# Reading a nanobody interface on FliJ, side chain by side chain

A tyrosine projects from a helix of FliJ, a flagellar protein from Aliikangiella, and two loops of the starting nanobody meet on its ring. Around it lie more aromatics, with glutamates on one side and leucines and lysines on the other.

Target: MVRSKRLKPIKKLAQNNEKAAAKALGESLDNHKQELQKLNQLEQYRIEYLTEMEEKVKAGVSGAALQHYHQFLNKLNLAITQQKDVIQKSTEQVDINQDQWKSKHSRTKAISQVMTKIKDKEVKQKEKKESAQIDEMSTQAFIRRQNSNGLG

Starting nanobody: QVQLQESGGGLVQAGGSLRLSCAASGTYLFDYRAGWYRQAPGKEREFVATILPRSSTDYADSVKGRFTISRDNAKNTVYLQMNSLKPEDTAVYYCAVGSILNVGYNGDFDYWGQGTQVTVSS

Predicted complex (target, then binder):
Amino acid sequence: MVRSKRLKPIKKLAQNNEKAAAKALGESLDNHKQELQKLNQLEQYRIEYLTEMEEKVKAGVSGAALQHYHQFLNKLNLAITQQKDVIQKSTEQVDINQDQWKSKHSRTKAISQVMTKIKDKEVKQKEKKESAQIDEMSTQAFIRRQNSNGLG
Amino acid sequence: QVQLQESGGGLVQAGGSLRLSCAASGTYLFDYRAGWYRQAPGKEREFVATILPRSSTDYADSVKGRFTISRDNAKNTVYLQMNSLKPEDTAVYYCAVGSILNVGYNGDFDYWGQGTQVTVSS
């Protein structure tokens, strides 16, 4: 039977691996949030740009200015599309890191459960041995008393 | 090719007001978010105010309620109205613009002006 104290370094290693996976997951979640914020900013800019174009068209706008607004809006739409691709990749990275963390967490939990079972057996064996030792001492004292008193 | 030219700085007594202007050339300013930064001697350049193309604004806590950033897209110009000036506001003020296509880390500006001196006497 493996003693529970021999598993402590294994549990510590598992805990360290779990902490590292949790840190990586946290960093990927922060990155994902930042990339979402960038998309929100681009979408807000698109709304503002379209509104400005509408106002300028109503007030009268040169062909050159209209061509500029159209060309810039195309660049903005492309930037939004590209940012959506970045967000997709960041979502995949979060999923990878979450699976890694779950795997490390499960290993730490399994090691802890095994250690608890082994420690419980060690405590029960110690209690059993102590009870048997006390009973043996009482028996030996009784036998000595009988031998001293009865033989006589 | 994009150039920014600040004006409107000068010497003013505490409690006074100044209006800074930042004229842009070589571009359509509406394609840009704009901002003002300042740098006092021996200190790092610090954020003052930003404005998005349609007038969403943000301010440093130290200037809220006293400074107003605005823009006139037809004149291709950004303004900073500075009221209730304090000696602590003494600095070189820089205008900056960044393309709305570039949403990188906060404060990423593509073009900077040369700066205009603001001195607030006590």
């Amino acid at each position: 039977m493996v003693r529970s104290k021999r598993l402590k370094p294994i549990k510590k290693l598992a805990q360290n691996n779990e902490k590292a996976a949790a840190k990586a997951l946290g960093e990927s979640l922060d990155n994902h949030k930042q990339e979402l914020q960038k998309l929100n900013q681009l979408e807000q800019y698109r709304i503002e740009y379209l509104t400005e174009m509408e106002e300028k068209v109503k007030a009268g706008v040169s062909g050159a200015a209209l061509q500029h607004y159209h060309q810039f809006l195309n660049k903005l739409n492309l930037a939004i599309t590209q940012q959506k691709d970045v967000i997709q990749k960041s979502t995949e990275q979060v999923d990878i890191n979450q699976d890694q963390w779950k795997s490390k967490h499960s290993r730490t939990k399994a090691i802890s459960q095994v250690m608890t079972k082994i420690k419980d057996k060690e405590v029960k064996q110690k209690e059993k041995k102590e009870s048997a030792q006390i009973d043996e001492m009482s028996t030996q004292a009784f036998i000595r008393r009988q031998n001293s008193n009865g033989l006589g | 090719q994009v150039q920014l030219q600040e004006s409107g700085g000068g010497l003013v007594q505490a409690g006074g007001s100044l209006r800074l202007s930042c004229a842009a050339s070589g571009t359509y300013l509406f394609d840009y978010r704009a901002g003002w930064y300042r740098q006092a001697p021996g200190k790092e350049r610090e954020f003052v105010a930003t404005i998005l193309p349609r007038s969403s604004t943000d301010y440093a806590d130290s200037v809220k309620g006293r400074f107003t950033i605005s823009r006139d897209n037809a004149k291709n110009t950004v303004y900073l109205q500075m009221n209730s000036l304090k000696p602590e506001d003494t600095a070189v003020y820089y205008c900056a613009v960044g393309s709305i296509l570039n949403v990188g880390y906060n404060g990423d500006f593509d073009y900077w002006g040369q700066g205009t001196q603001v001195t607030v006497s006590s």

Numbering is sequential along each chain, with no antibody scheme. All structures here are computed, and every effect is a prediction made at the interface, not a measurement.

That tyrosine is the target's Y45, contacted by the binder's L52 and P53 in CDR2 and I100 in CDR3. The binder's CDR1 lies against target Y49, H68 and F72. Each variant is built on the best design so far and compared with it.

## R54S

Predicted affinity is much lower. The binder's R54, in CDR2, rests against target E48 and T51 and forms a salt bridge with E55. Serine has neither the reach nor the charge for this, a likely reason the variant finds no reliable placement.

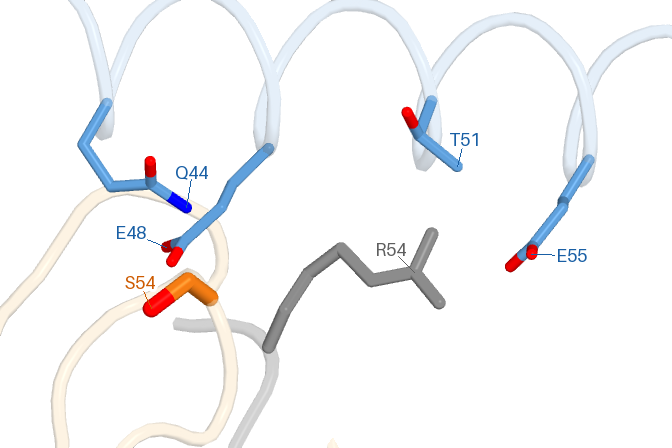
R54S, overlaid on the earlier pose near target E48, T51 and E55, with the old side chain gray, the new one orange and target residues blue. The close-ups each come from a single predicted structure, whose polar contacts are dashed; the text counts only contacts that most of the models share.

## R33L

This variant comes out far behind in the prediction. The binder's R33, in CDR1, only grazes target Y45, yet with leucine the complex cannot be modelled confidently. So light a contact does not explain the loss.

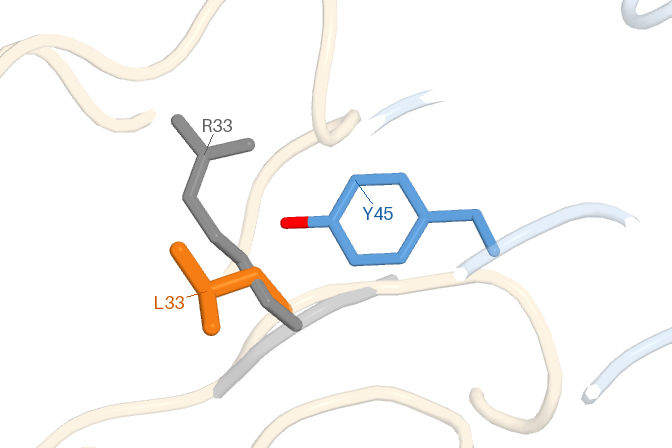
R33L, overlaid on the earlier pose beside target Y45.

## L101M

Computed binding goes down. The binder's L101, in CDR3, nestles against target F72, K75 and L76. Methionine is also hydrophobic, but unbranched and more flexible. Its placement is uncertain, which suggests that shape matters here as well as greasiness.

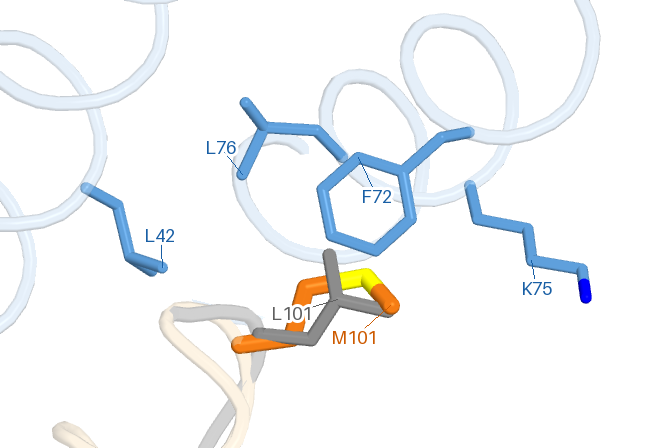
L101M near target L42, F72, K75 and L76.

## V103T

The result is a far poorer predicted binder, with no dependable pose. The binder's V103, in CDR3, touches target K38 and L42. Threonine keeps the shape but trades a methyl for a hydroxyl, which probably sits badly against leucine and the hydrocarbon stem of lysine.

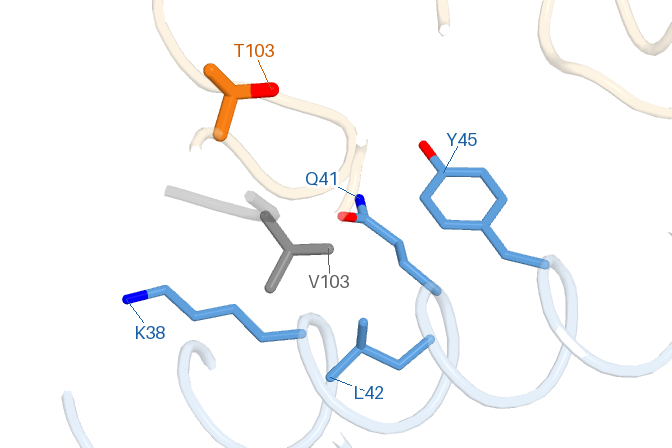
V103T, overlaid on the earlier pose by target K38, Q41, L42 and Y45.

## S56R

Predicted affinity is higher. In CDR2, the binder's serine brushes target E48, while the arginine brushes Q44 instead. Neither contact accounts for the gain, though a positive charge may suit this glutamate-rich stretch. S56R is carried forward.

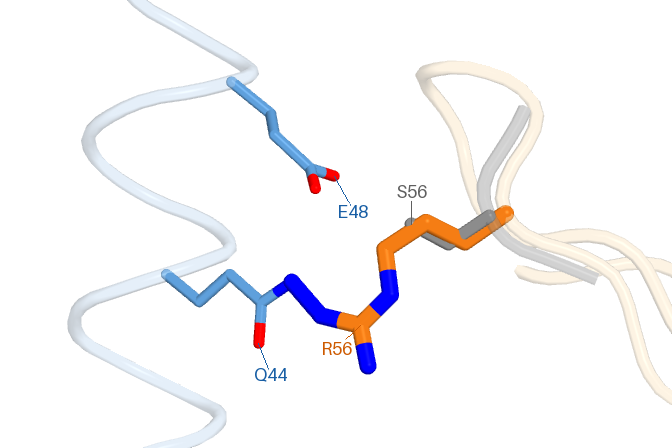
S56R near target Q44 and E48.

## D31F, L52W and L101Y

Computed binding drops sharply. The binder's D31, in CDR1, hydrogen-bonds to target Y49 and H68 and touches F72. Its L52 leans on target Y45, and its L101 on F72, K75 and L76. Three larger aromatics remove those hydrogen bonds and may crowd the site, but no clear pose emerges and the blame cannot be divided.

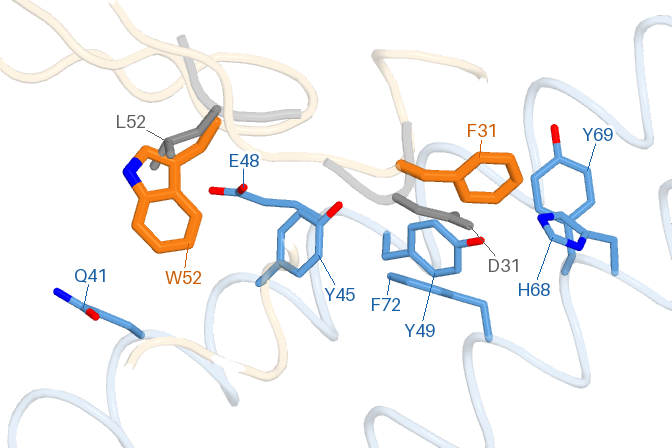
D31F and L52W among target Y45, Y49, H68 and F72.

## R54F

This one falls far behind in the prediction. In the best design so far, the binder's R54 makes salt bridges to both E52 and E55 of the target. Phenylalanine can make neither, and with no trustworthy pose, there is no sign that the ring finds compensating contacts in this background.

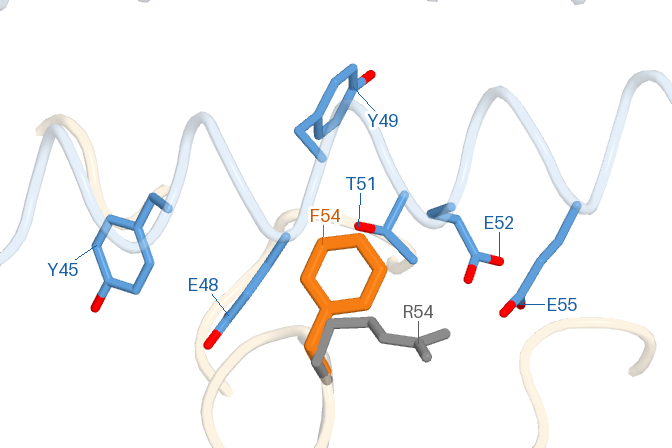
R54F, overlaid on the earlier pose near target E48, Y49, E52 and E55.

## I100V

Predicted affinity is lower. Valine at binder position 100 touches target Y45 and F72, just as isoleucine does. Being one carbon smaller, it may fill the space between the rings less well in this pose.

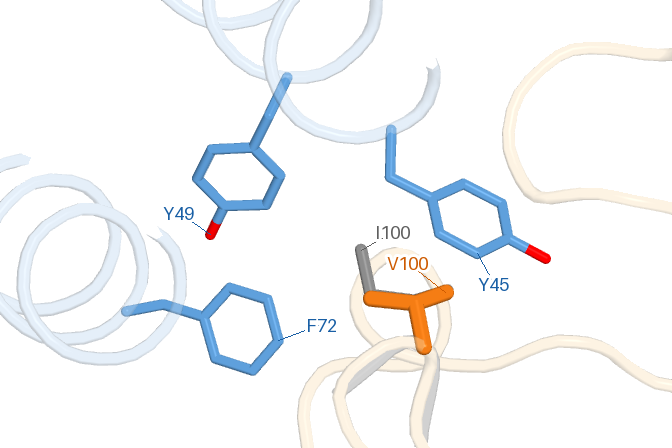
I100V beside target Y45, Y49 and F72.

## G104V

Computed binding goes down steeply, and the docking becomes uncertain. The binder's G104, in CDR3, only skims target K38 and Q41. Glycine allows backbone angles and close approaches that valine does not, so the cause may be loop strain or crowding.

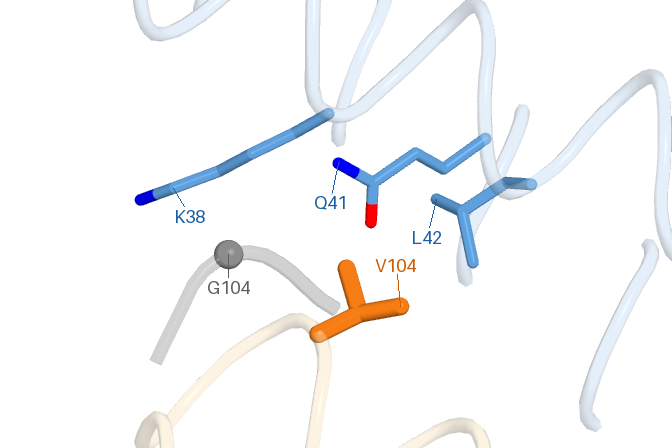
G104V near target K38, Q41 and L42.

## D31A

The variant is a much poorer predicted binder. Alanine removes the carboxylate with which the binder's D31 hydrogen-bonds to target Y49 and H68. No convincing pose remains, so that group probably helps to position CDR1.

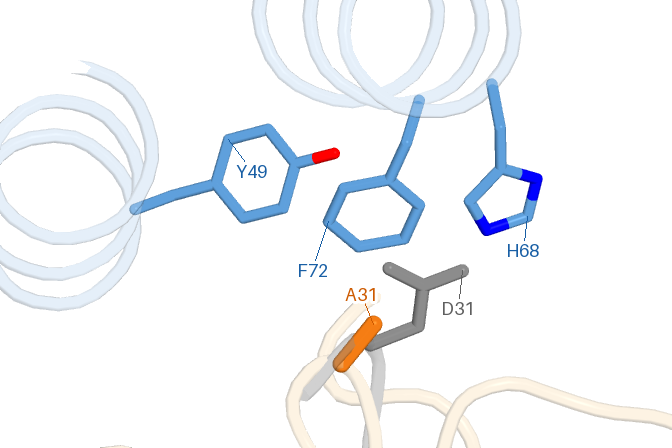
D31A near target Y49, H68 and F72.

## L101F

Predicted affinity falls a long way. A ring might seem a natural partner for target F72, but the variant has no well-defined placement. The spot that the binder's leucine occupies against F72, K75 and L76 may not accommodate a broad, rigid side chain.

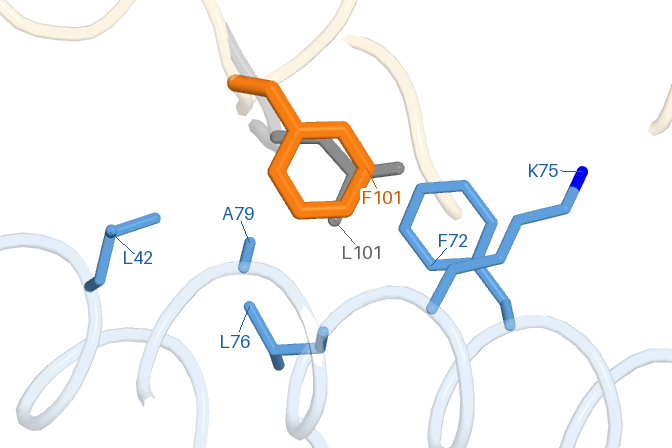
L101F among target F72, K75, L76 and A79.

## L101S

Serine also comes out far behind in the prediction, without a settled pose. Small and polar, it would leave the hydrophobic surface of target F72 and L76 largely uncovered. Alongside methionine and phenylalanine, this points to a need for leucine's particular size and shape.

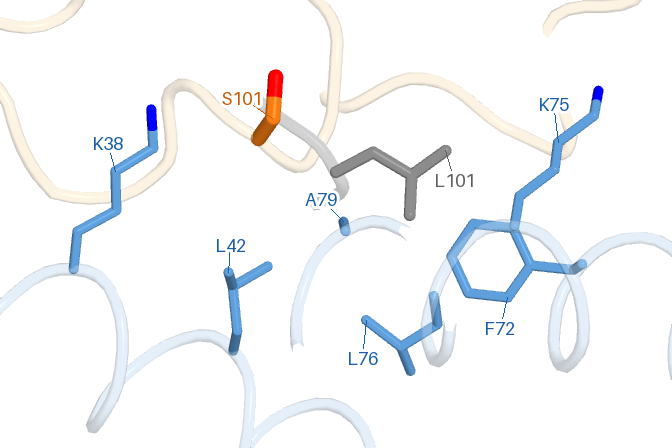
L101S near target F72, K75 and L76.

## F30K, D31S and L101K

Computed binding is much weaker. The binder's F30, in CDR1, lies against target E48, Y49 and E52 in the starting model. This variant gives up that ring and the D31 carboxylate, and puts a lysine where L101 meets target K75. Lost packing and charge repulsion are both plausible, but the pose is unreliable and the three effects cannot be separated.

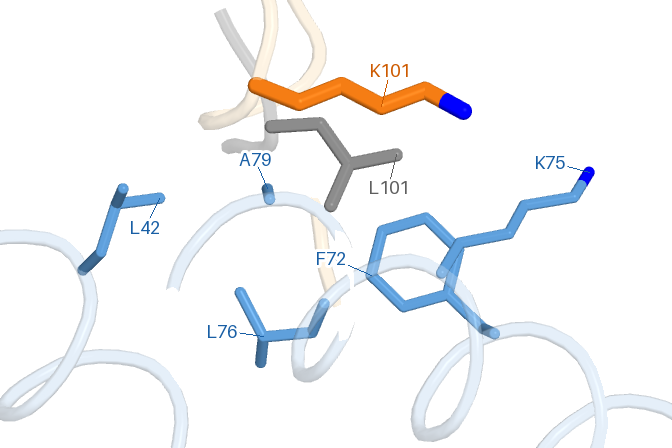
L101K, overlaid on the earlier pose by target F72, K75 and L76.

## D31E, R54F and I100V

Together, these replacements come out ahead in the prediction. The binder's E31 touches target F72 but lacks the aspartate's hydrogen bonds to Y49 and H68. Its F54 trades salt bridges for packing against target E48, Y49, E52 and Y69. Its V100 keeps target Y45 and F72 and adds Y49.

Neighbors adjust too. The binder's Y28 now hydrogen-bonds to target H68 and leaves A65. Its F30 leaves target E52, touches H68 and makes a backbone hydrogen bond to Y49. The two target residues that D31 held therefore have new partners.

R54F and I100V each lower predicted affinity alone, so the gain seems to depend on the combination, perhaps through a reseating of the loops. D31E is not tested alone and cannot be given the credit. All three are carried forward.

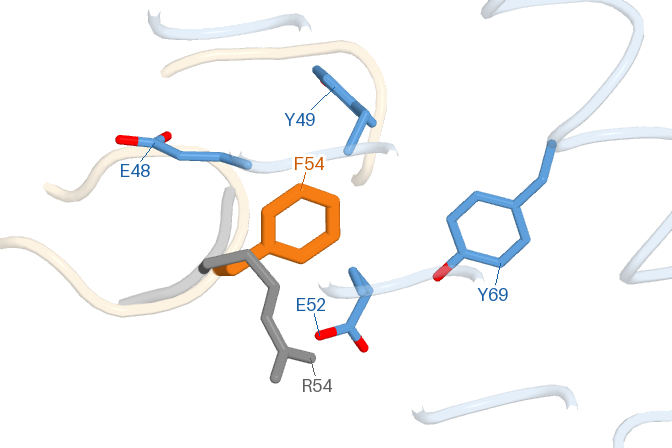
R54F, with the old binder overlaid on the new pose, near target E48, Y49, E52 and Y69.

## V100Y

Predicted affinity is far lower. The binder's V100 sits among three target rings, Y45, Y49 and F72. Tyrosine is probably too bulky for that space, and no credible complex is found.

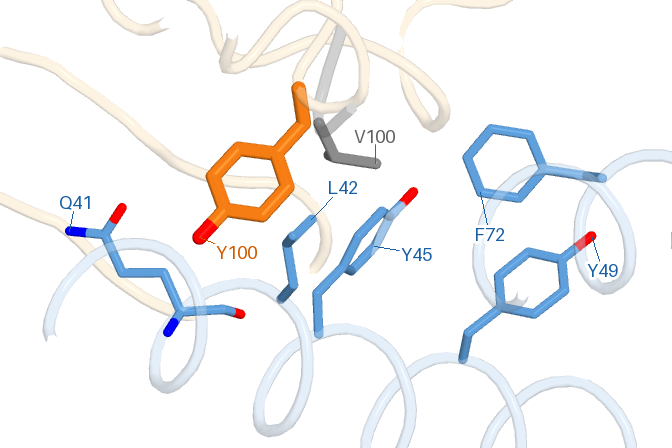
V100Y among target Y45, Y49 and F72.

## L52E

This variant is a better predicted binder. The binder's leucine only rests against target Y45, whereas its new glutamate keeps that contact and adds a hydrogen bond to the same residue. A tyrosine offers both a ring and a hydroxyl, and using both is the likely advantage. L52E is carried forward.

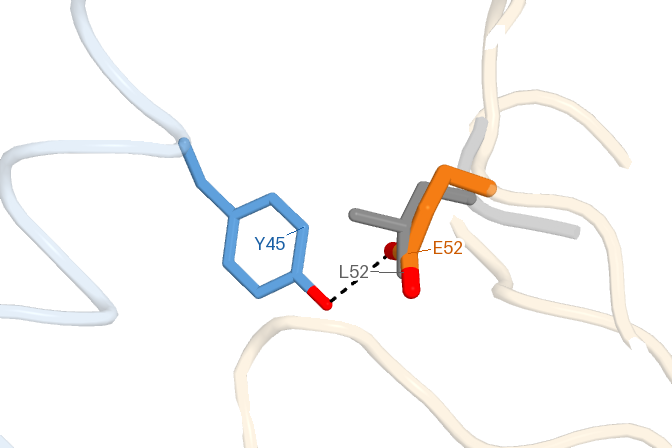
L52E beside target Y45.

## The resulting design

The best design overall carries D31E, L52E, R54F, S56R and I100V. Its predicted affinity is far higher than the start's, although the modelled interface is only moderately confident. In this model the binder's R56 forms a salt bridge with target E48.

Final nanobody: QVQLQESGGGLVQAGGSLRLSCAASGTYLFEYRAGWYRQAPGKEREFVATIEPFSRTDYADSVKGRFTISRDNAKNTVYLQMNSLKPEDTAVYYCAVGSVLNVGYNGDFDYWGQGTQVTVSS

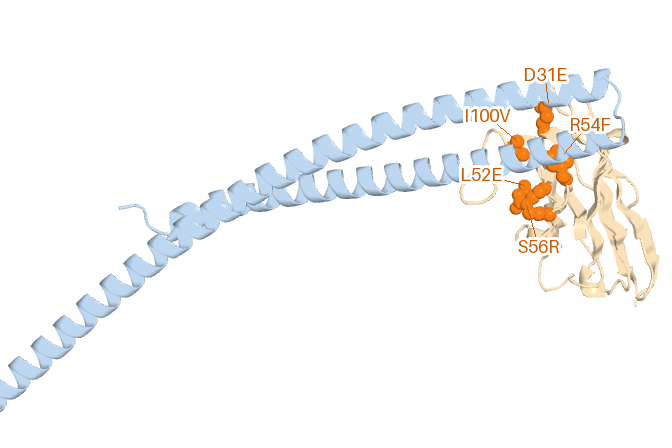
The final complex, with the target pale blue, the binder pale orange and side chains that differ from the start as orange spheres.

## What this target wants

The predictions favor close coverage of the target's aromatic cluster: Y45, Y49, Y69 and F72. In the binder, F30 and F54 supply rings, a compact aliphatic at 100 fits among the target's rings, and Y28 and the F30 backbone hydrogen-bond to target H68 and Y49. Glutamate at binder position 52 suits target Y45, and arginine at 56 suits the acidic edge around target E48.

Binder positions 31, 54 and 100 are best treated as a set. D31, R54 and I100 go together, while E31, F54 and V100 do better in the prediction as a group. Both sets keep an acid at 31.

Toward target L42 and L76, the predictions favor keeping the binder's L101 and V103, with G104 beside them, and also favor leaving R33 in CDR1 alone. They disfavor aromatic bulk at 100 or 101, small polar side chains at 54 or 101, a hydroxyl at 103, and assuming that a lightly contacting residue is free to change.